# Fitting a helical minibinder to a cupin surface

How can helices grip a patch of strands and loops that mixes small hydrophobic side chains, backbone polar groups and scattered charges? That was the problem posed to a 94-residue minibinder by a cupin domain-containing protein from Actinomycetes. Every structure and outcome here was computed, and none was measured in a laboratory.

Target: MTEPEEPPMSRTVLMDVPLAVPAGTERVQARRISMRPGVASGAHVHNCPVVGSIVAGSVVYQVAGEPARMLGPGDVFVEPAGVPVARFDAQDDGAVFLAYFLLRDGEEPAITGVDG

Starting binder: MTEEERIEAIFDKLDAKVKALYEEVIRLADEKGKKRLKRFVRDLYANIKKSRRRARKHIKRGEGDKEDIAKTLLILYNAAIKILKKKIEELRAN

The binder faced the site with helices 2 and 3. Each step altered the template, meaning the best design so far.

## Helix 3 and its neighbours

Upon H58E and L76F, the complex was predicted to form far less readily, with no reliable pose. Binder His58, on helix 2, had rested on target Glu66 and Pro67, and Leu76, on helix 3, on target Pro84. Charge repulsion, crowding by the ring, or both may have been responsible.

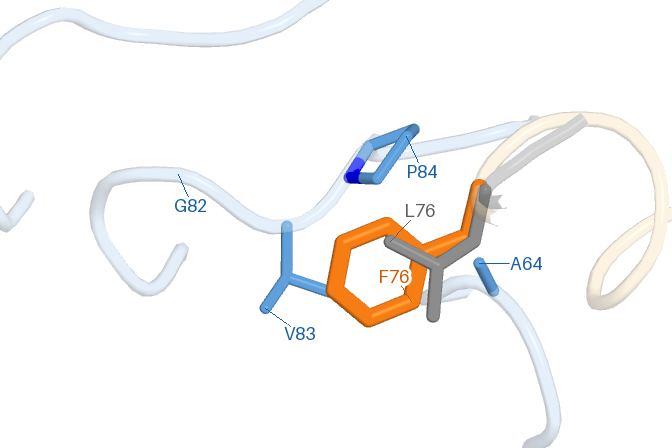
L76F overlaid on the earlier pose near target Ala64 and Pro84, with the old side chain gray, the new orange and target residues blue. In every panel, a dashed line is a polar contact in that particular model; a bond that most other predictions lack is treated as absent in the text.

With T72S and A79L, predicted affinity was higher, and this variant became the template. On helix 3, Ser72 kept threonine's hydrogen bond to the target's Gly65 backbone with less bulk. Leu79 reached target Ala43, His44 and Gly113, where alanine had only grazed Val114. Binder Ser51 also gained a hydrogen bond to the target's Ala64 backbone. Either change could have supplied the benefit.

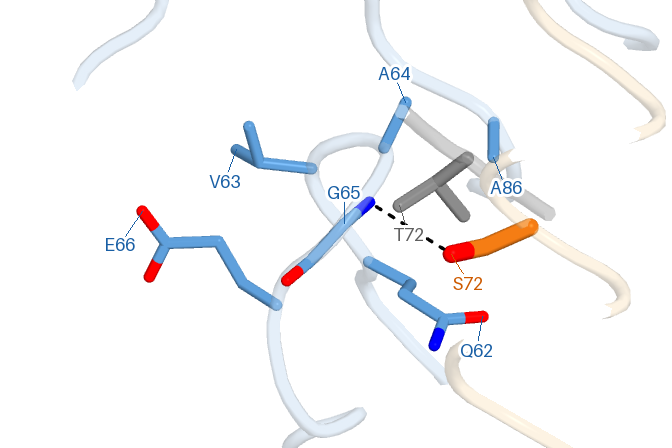
T72S beside target Gln62, Ala64 and Gly65.

Engineered into the template, G64M and L79V loosened modelled binding. The shorter Val79 lost target His44, while Met64, in a binder loop, gave up glycine's faint contact with target Pro67.

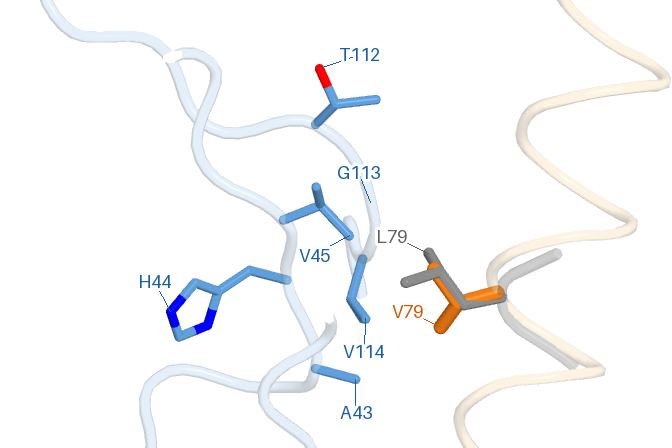
L79V beside target Ala43, His44 and Gly113.

Upon K50A and I75S, the complex was expected to form far less readily, and its geometry became uncertain. Binder Lys50 had made no lasting contact, whereas Ile75 had lain against target Ala86, so lost hydrophobic packing was the likelier cause.

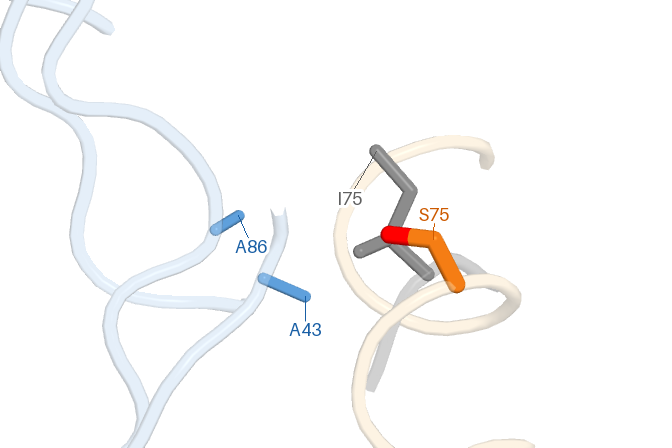
I75S beside target Ala43 and Ala86.

The S72V and I75R variant had far lower computed affinity and could not be placed reliably. Valine lacked the hydroxyl that had bonded to target Gly65, and arginine brought a charge where isoleucine had met target Ala86.

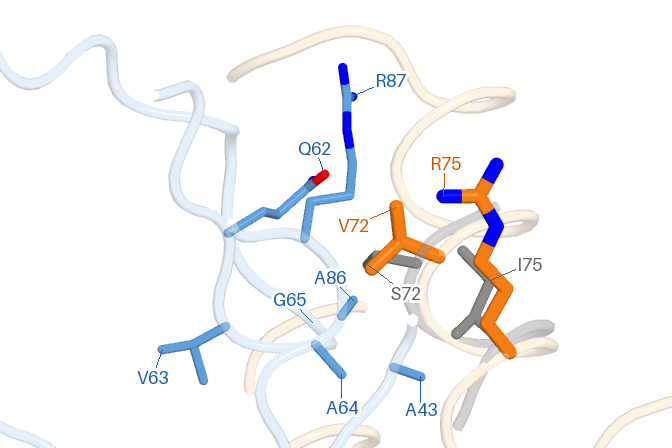
S72V and I75R near target Gln62, Gly65 and Ala86.

Introducing D68H and S72W greatly loosened predicted binding and left the pose unresolved. Binder Asp68 had only brushed target Gln62 and Arg87. Tryptophan probably could not fit where serine had approached the target backbone.

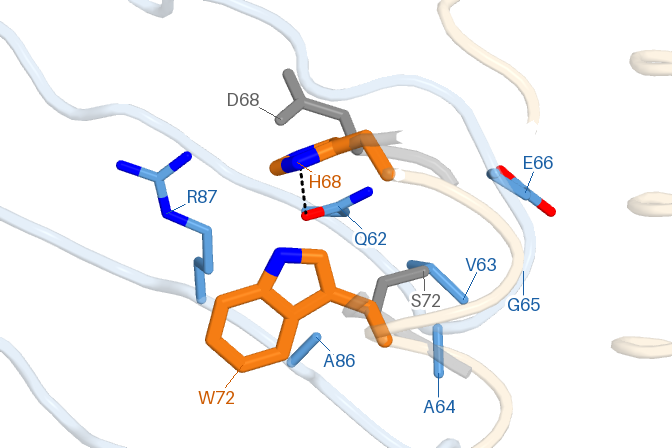
D68H and S72W near target Gln62, Gly65 and Arg87.

## The binder's loop and helix 2

Upon G64L and L79S, the modelled complex formed less readily. Binder Leu64 found no stable partner, and Ser79 exchanged leucine's contacts for target Val114. Binder Ser51 also lost its hydrogen bond, suggesting that the effects spread to helix 2.

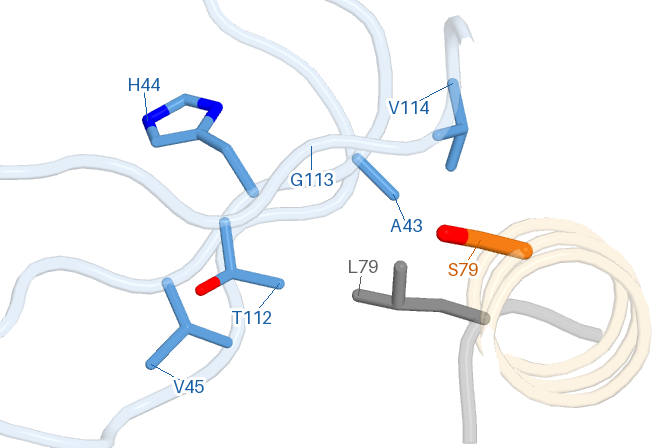
L79S beside target Ala43, His44 and Val114.

With E63V and G64V, predicted affinity was about the same, and the template stayed. Both loop positions lost their glancing contact with target Pro67, which apparently mattered little, although binder His58 gained a hydrogen bond to target Glu66.

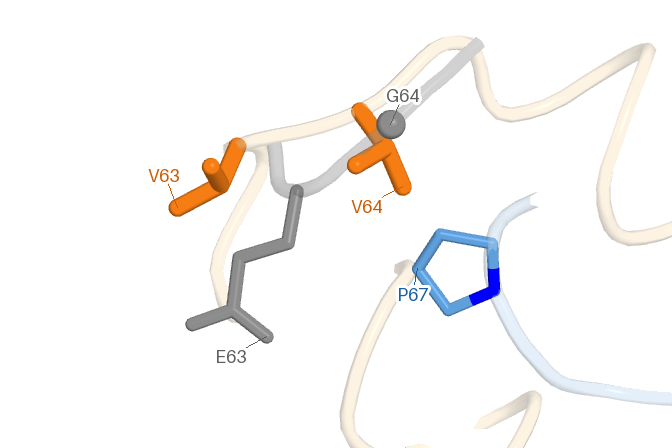
E63V and G64V near target Pro67.

Built into the template, H58L and I83V weakened computed binding. Binder Val83 still met target Thr112, but Leu58 kept only target Pro67 and lost Glu66. A backbone hydrogen bond between binder Ala55 and target Gly65 also vanished. Polar histidine plausibly suited the acidic neighbour better.

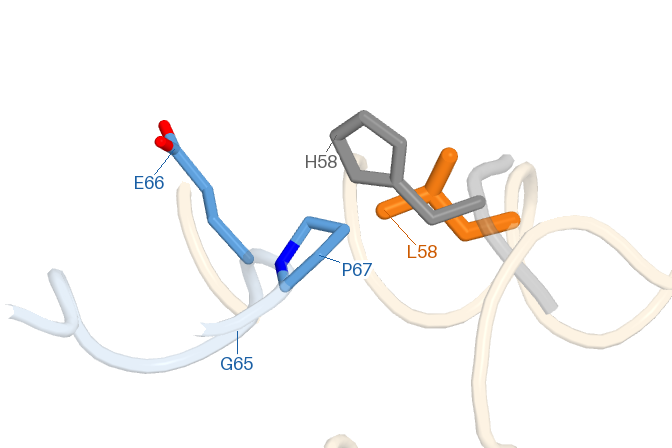
H58L beside target Glu66 and Pro67.

Upon S51I and S72V, the complex was predicted to form far less readily, with no dependable arrangement. These binder serines had bonded to the target backbone at Ala64 and Gly65, respectively. Branched hydrocarbon side chains could make neither bond and needed more room.

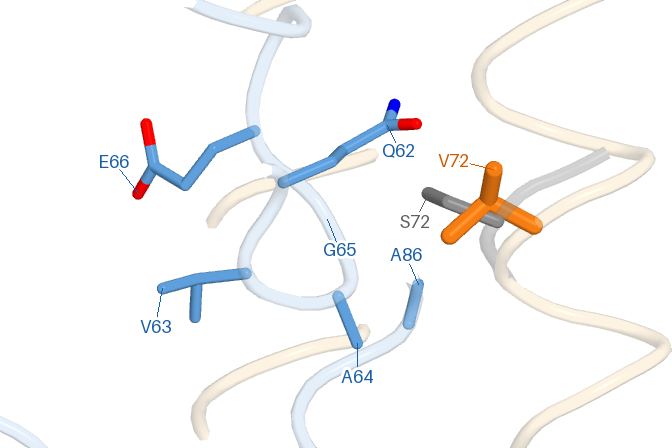
S72V beside target Gln62, Ala64 and Gly65.

The S51L and R54H variant's modelled affinity was far lower. Binder Leu51 traded the hydrogen bond to target Ala64 for contact with target Val63 and Pro84. Binder His54 replaced arginine's salt bridge to target Glu66 with a hydrogen bond, and binder Ala55 lost its backbone bond. The new packing seemingly could not repay these polar losses.

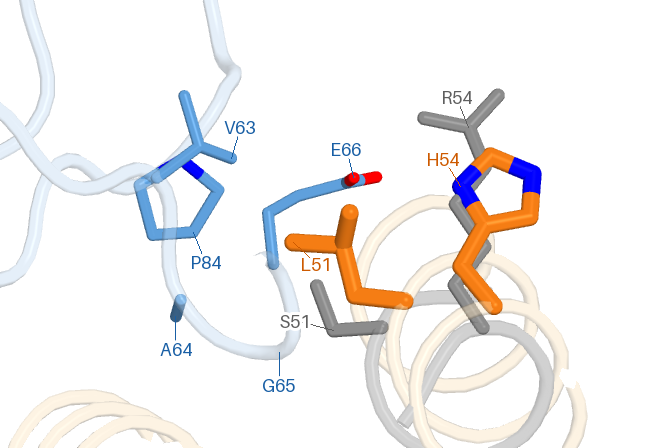
S51L and R54H near target Ala64, Glu66 and Pro84.

## Against the target's loops

Placed in the template, S72R and L73F greatly loosened predicted binding, and no trustworthy pose emerged. Binder Ser72 had bonded to target Gly65, which binder Leu73 had only skimmed. The larger side chains may have held helix 3 away from that loop.

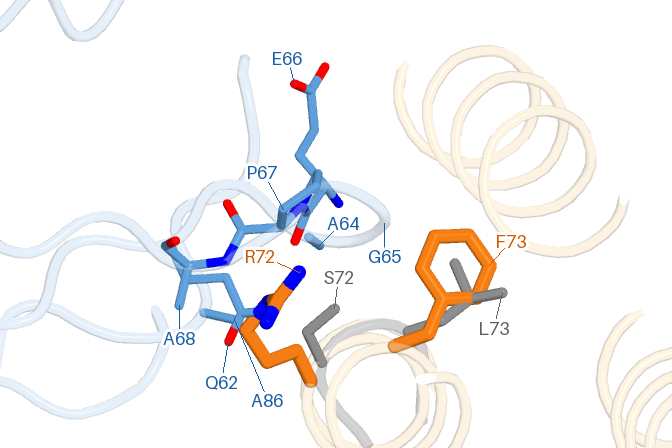
S72R and L73F overlaid on the earlier pose near target Gln62 and Gly65.

Upon L76G and K86R, the computed complex formed far more readily, and this variant became the template. Binder Leu76 had pressed on target Ala64 and Pro84, which glycine scarcely touched, while binder Leu73 now settled on target Gly65. Binder position 86 remained marginal, brushing target Gly113 instead of Gly116. Glycine usually destabilizes a helix, but removing bulk perhaps let this one sit closer. Neither change was tested alone.

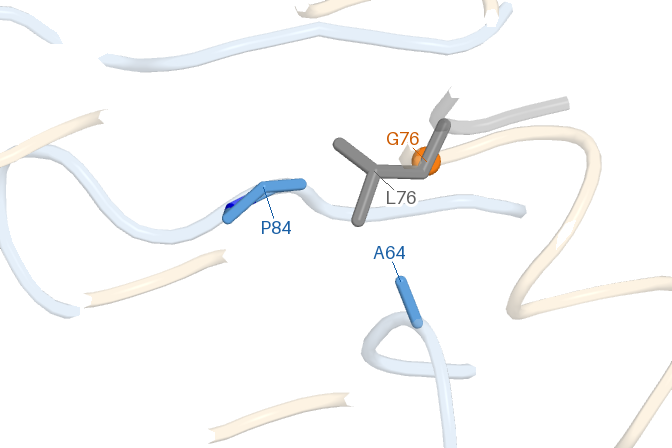
L76G beside target Ala64 and Pro84.

With I48L and R53K, both on helix 2, expected affinity was essentially unchanged, and neither was kept. Binder Leu48 and Leu44 gained packing against target Pro84, while position 53 stayed out of steady contact. Added contact thus brought no evident benefit.

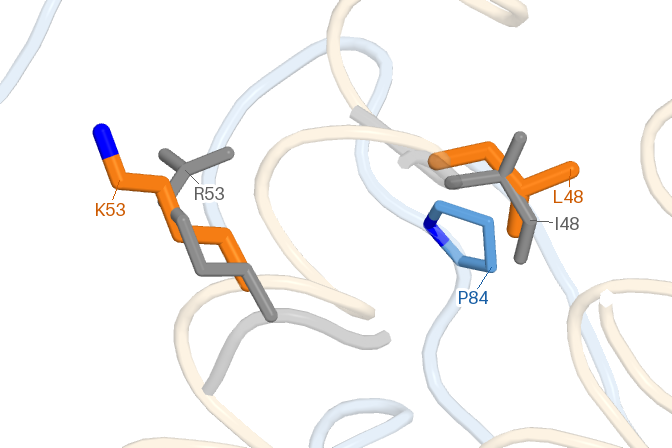
I48L and R53K with target Pro84.

Engineered into the template, R36H and L73P loosened modelled binding. On helix 2, His36 replaced a like-charge encounter with target Arg104 by a hydrogen bond. However, binder Pro73 had little contact with target Gly65, and binder Ser51 lost its hydrogen bond. Proline may have distorted helix 3 enough to outweigh any electrostatic relief.

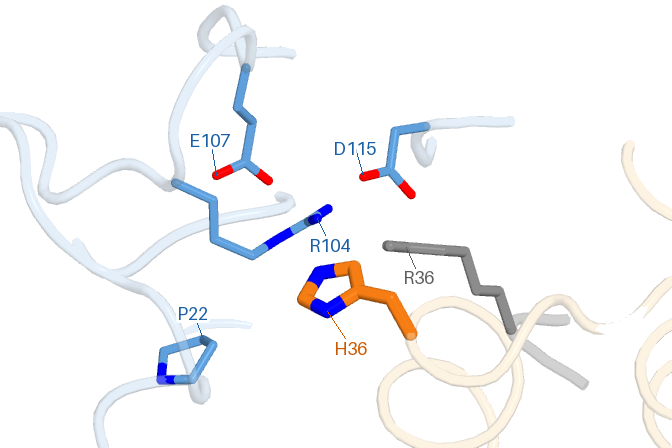
R36H near target Arg104, Glu107 and Asp115.

## Helix 3 across the target's strands

Upon D68N and L79A, the complex was predicted to form about as readily, so the template stayed. Binder Asn68 preserved a hydrogen bond to target Gln62. Binder Ala79 surrendered leucine's packing on target Ala43, His44, Val45 and Gly113, and the contacts did not explain why this cost so little.

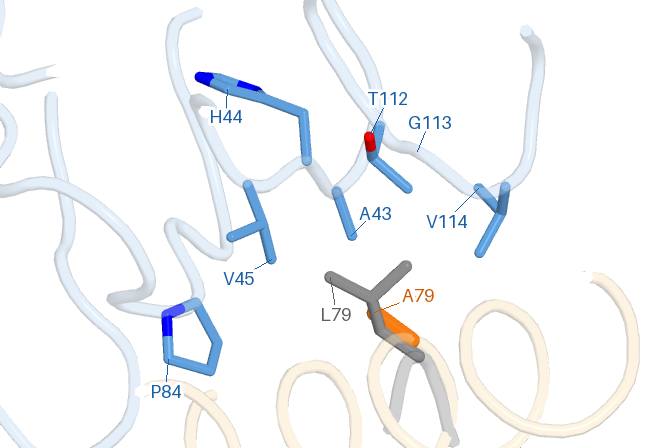
L79A beside target Ala43, His44, Val45 and Gly113.

The S72F and L79F variant had far lower computed affinity. Binder Phe79 extended to target Thr112 and Val114, and Phe72 to target Ala86 and Arg87. Yet the hydrogen bond from position 72 disappeared, as did binder Ile75's packing on target Ala86, and those losses probably mattered more.

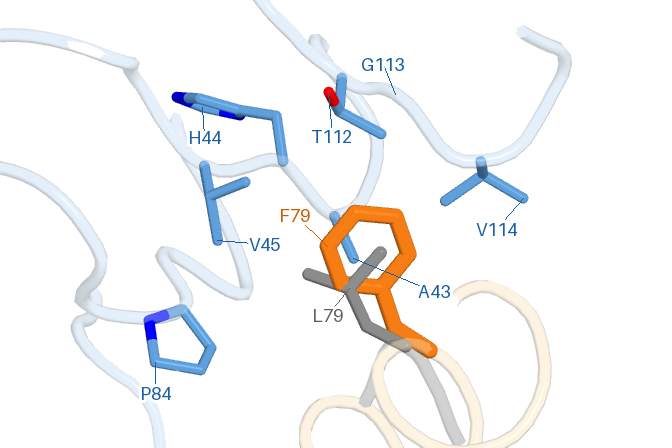
L79F beside target His44, Thr112 and Val114.

Introducing E63M and S72N weakened predicted binding. Binder position 63 still only grazed target Pro67. Binder Asn72 hydrogen-bonded to target Gln62 instead of the Gly65 backbone, suggesting that polarity alone could not replace serine's geometry.

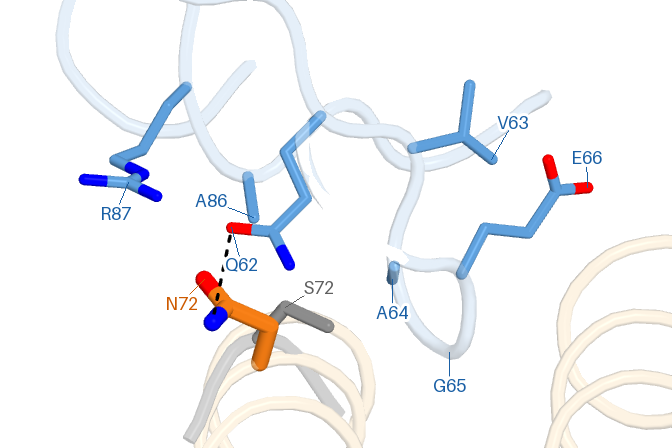
S72N beside target Gln62, Gly65 and Ala86.

Upon S72A and L73F, the modelled complex formed far less readily. Binder Ala72 still touched target Gln62 but lost the bond to Gly65. Binder Phe73 hardly met the target loop, and Ser51 lost its hydrogen bond too. The missing hydroxyl, the added ring, or both could have unseated the binder.

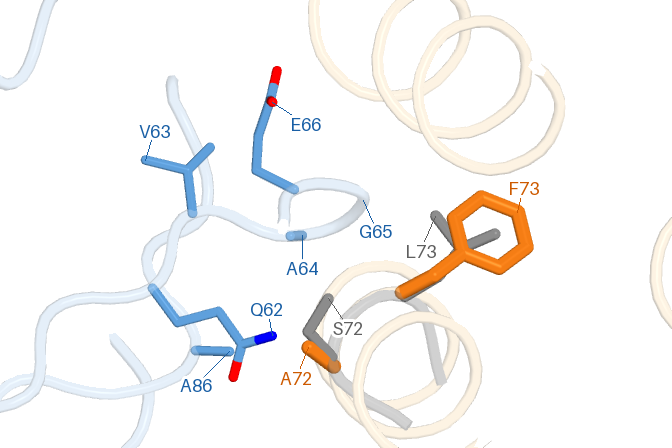
S72A and L73F near target Gln62, Ala64 and Gly65.

## What the site asked of a binder

The best design carried T72S, L76G, A79L and K86R. It was predicted to bind far better than the start, with a confidently modelled interface.

Final binder: MTEEERIEAIFDKLDAKVKALYEEVIRLADEKGKKRLKRFVRDLYANIKKSRRRARKHIKRGEGDKEDIAKSLLIGYNLAIKILKRKIEELRAN

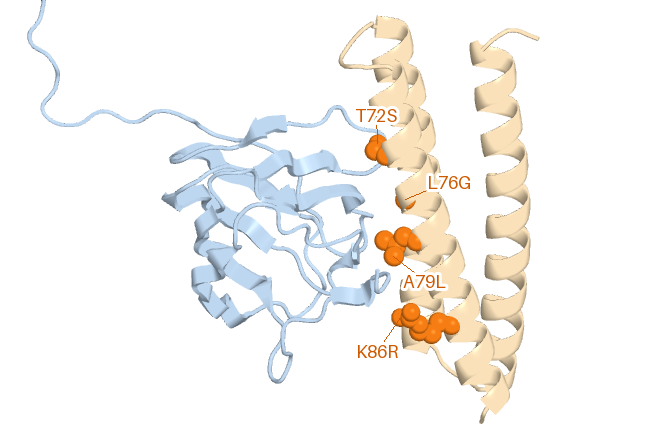
The final complex, with the target pale blue, the binder pale orange and side chains that differ from the start as orange spheres.

The predictions favored a close, hydrogen-bonded fit to the target backbone at Ala64 and Gly65, made by binder Ser51, Ser72 and the Ala55 backbone. Around it, they favored binder Arg54 and His58 beside target Glu66, and aliphatic Leu73 and Ile75 against target Gly65 and Ala86, with minimal bulk at binder position 76. Binder Leu79 covered the target strands, although alanine did about as well in the later template. Because changes came in pairs, these preferences remained inferences.

The predictions disfavored designs with bulky or hydroxyl-free residues at binder positions 51 and 72, proline or phenylalanine at 73, polar residues at 75, or phenylalanine at 76. Extra packing never made up for losing the hydrogen bonds to the target's backbone.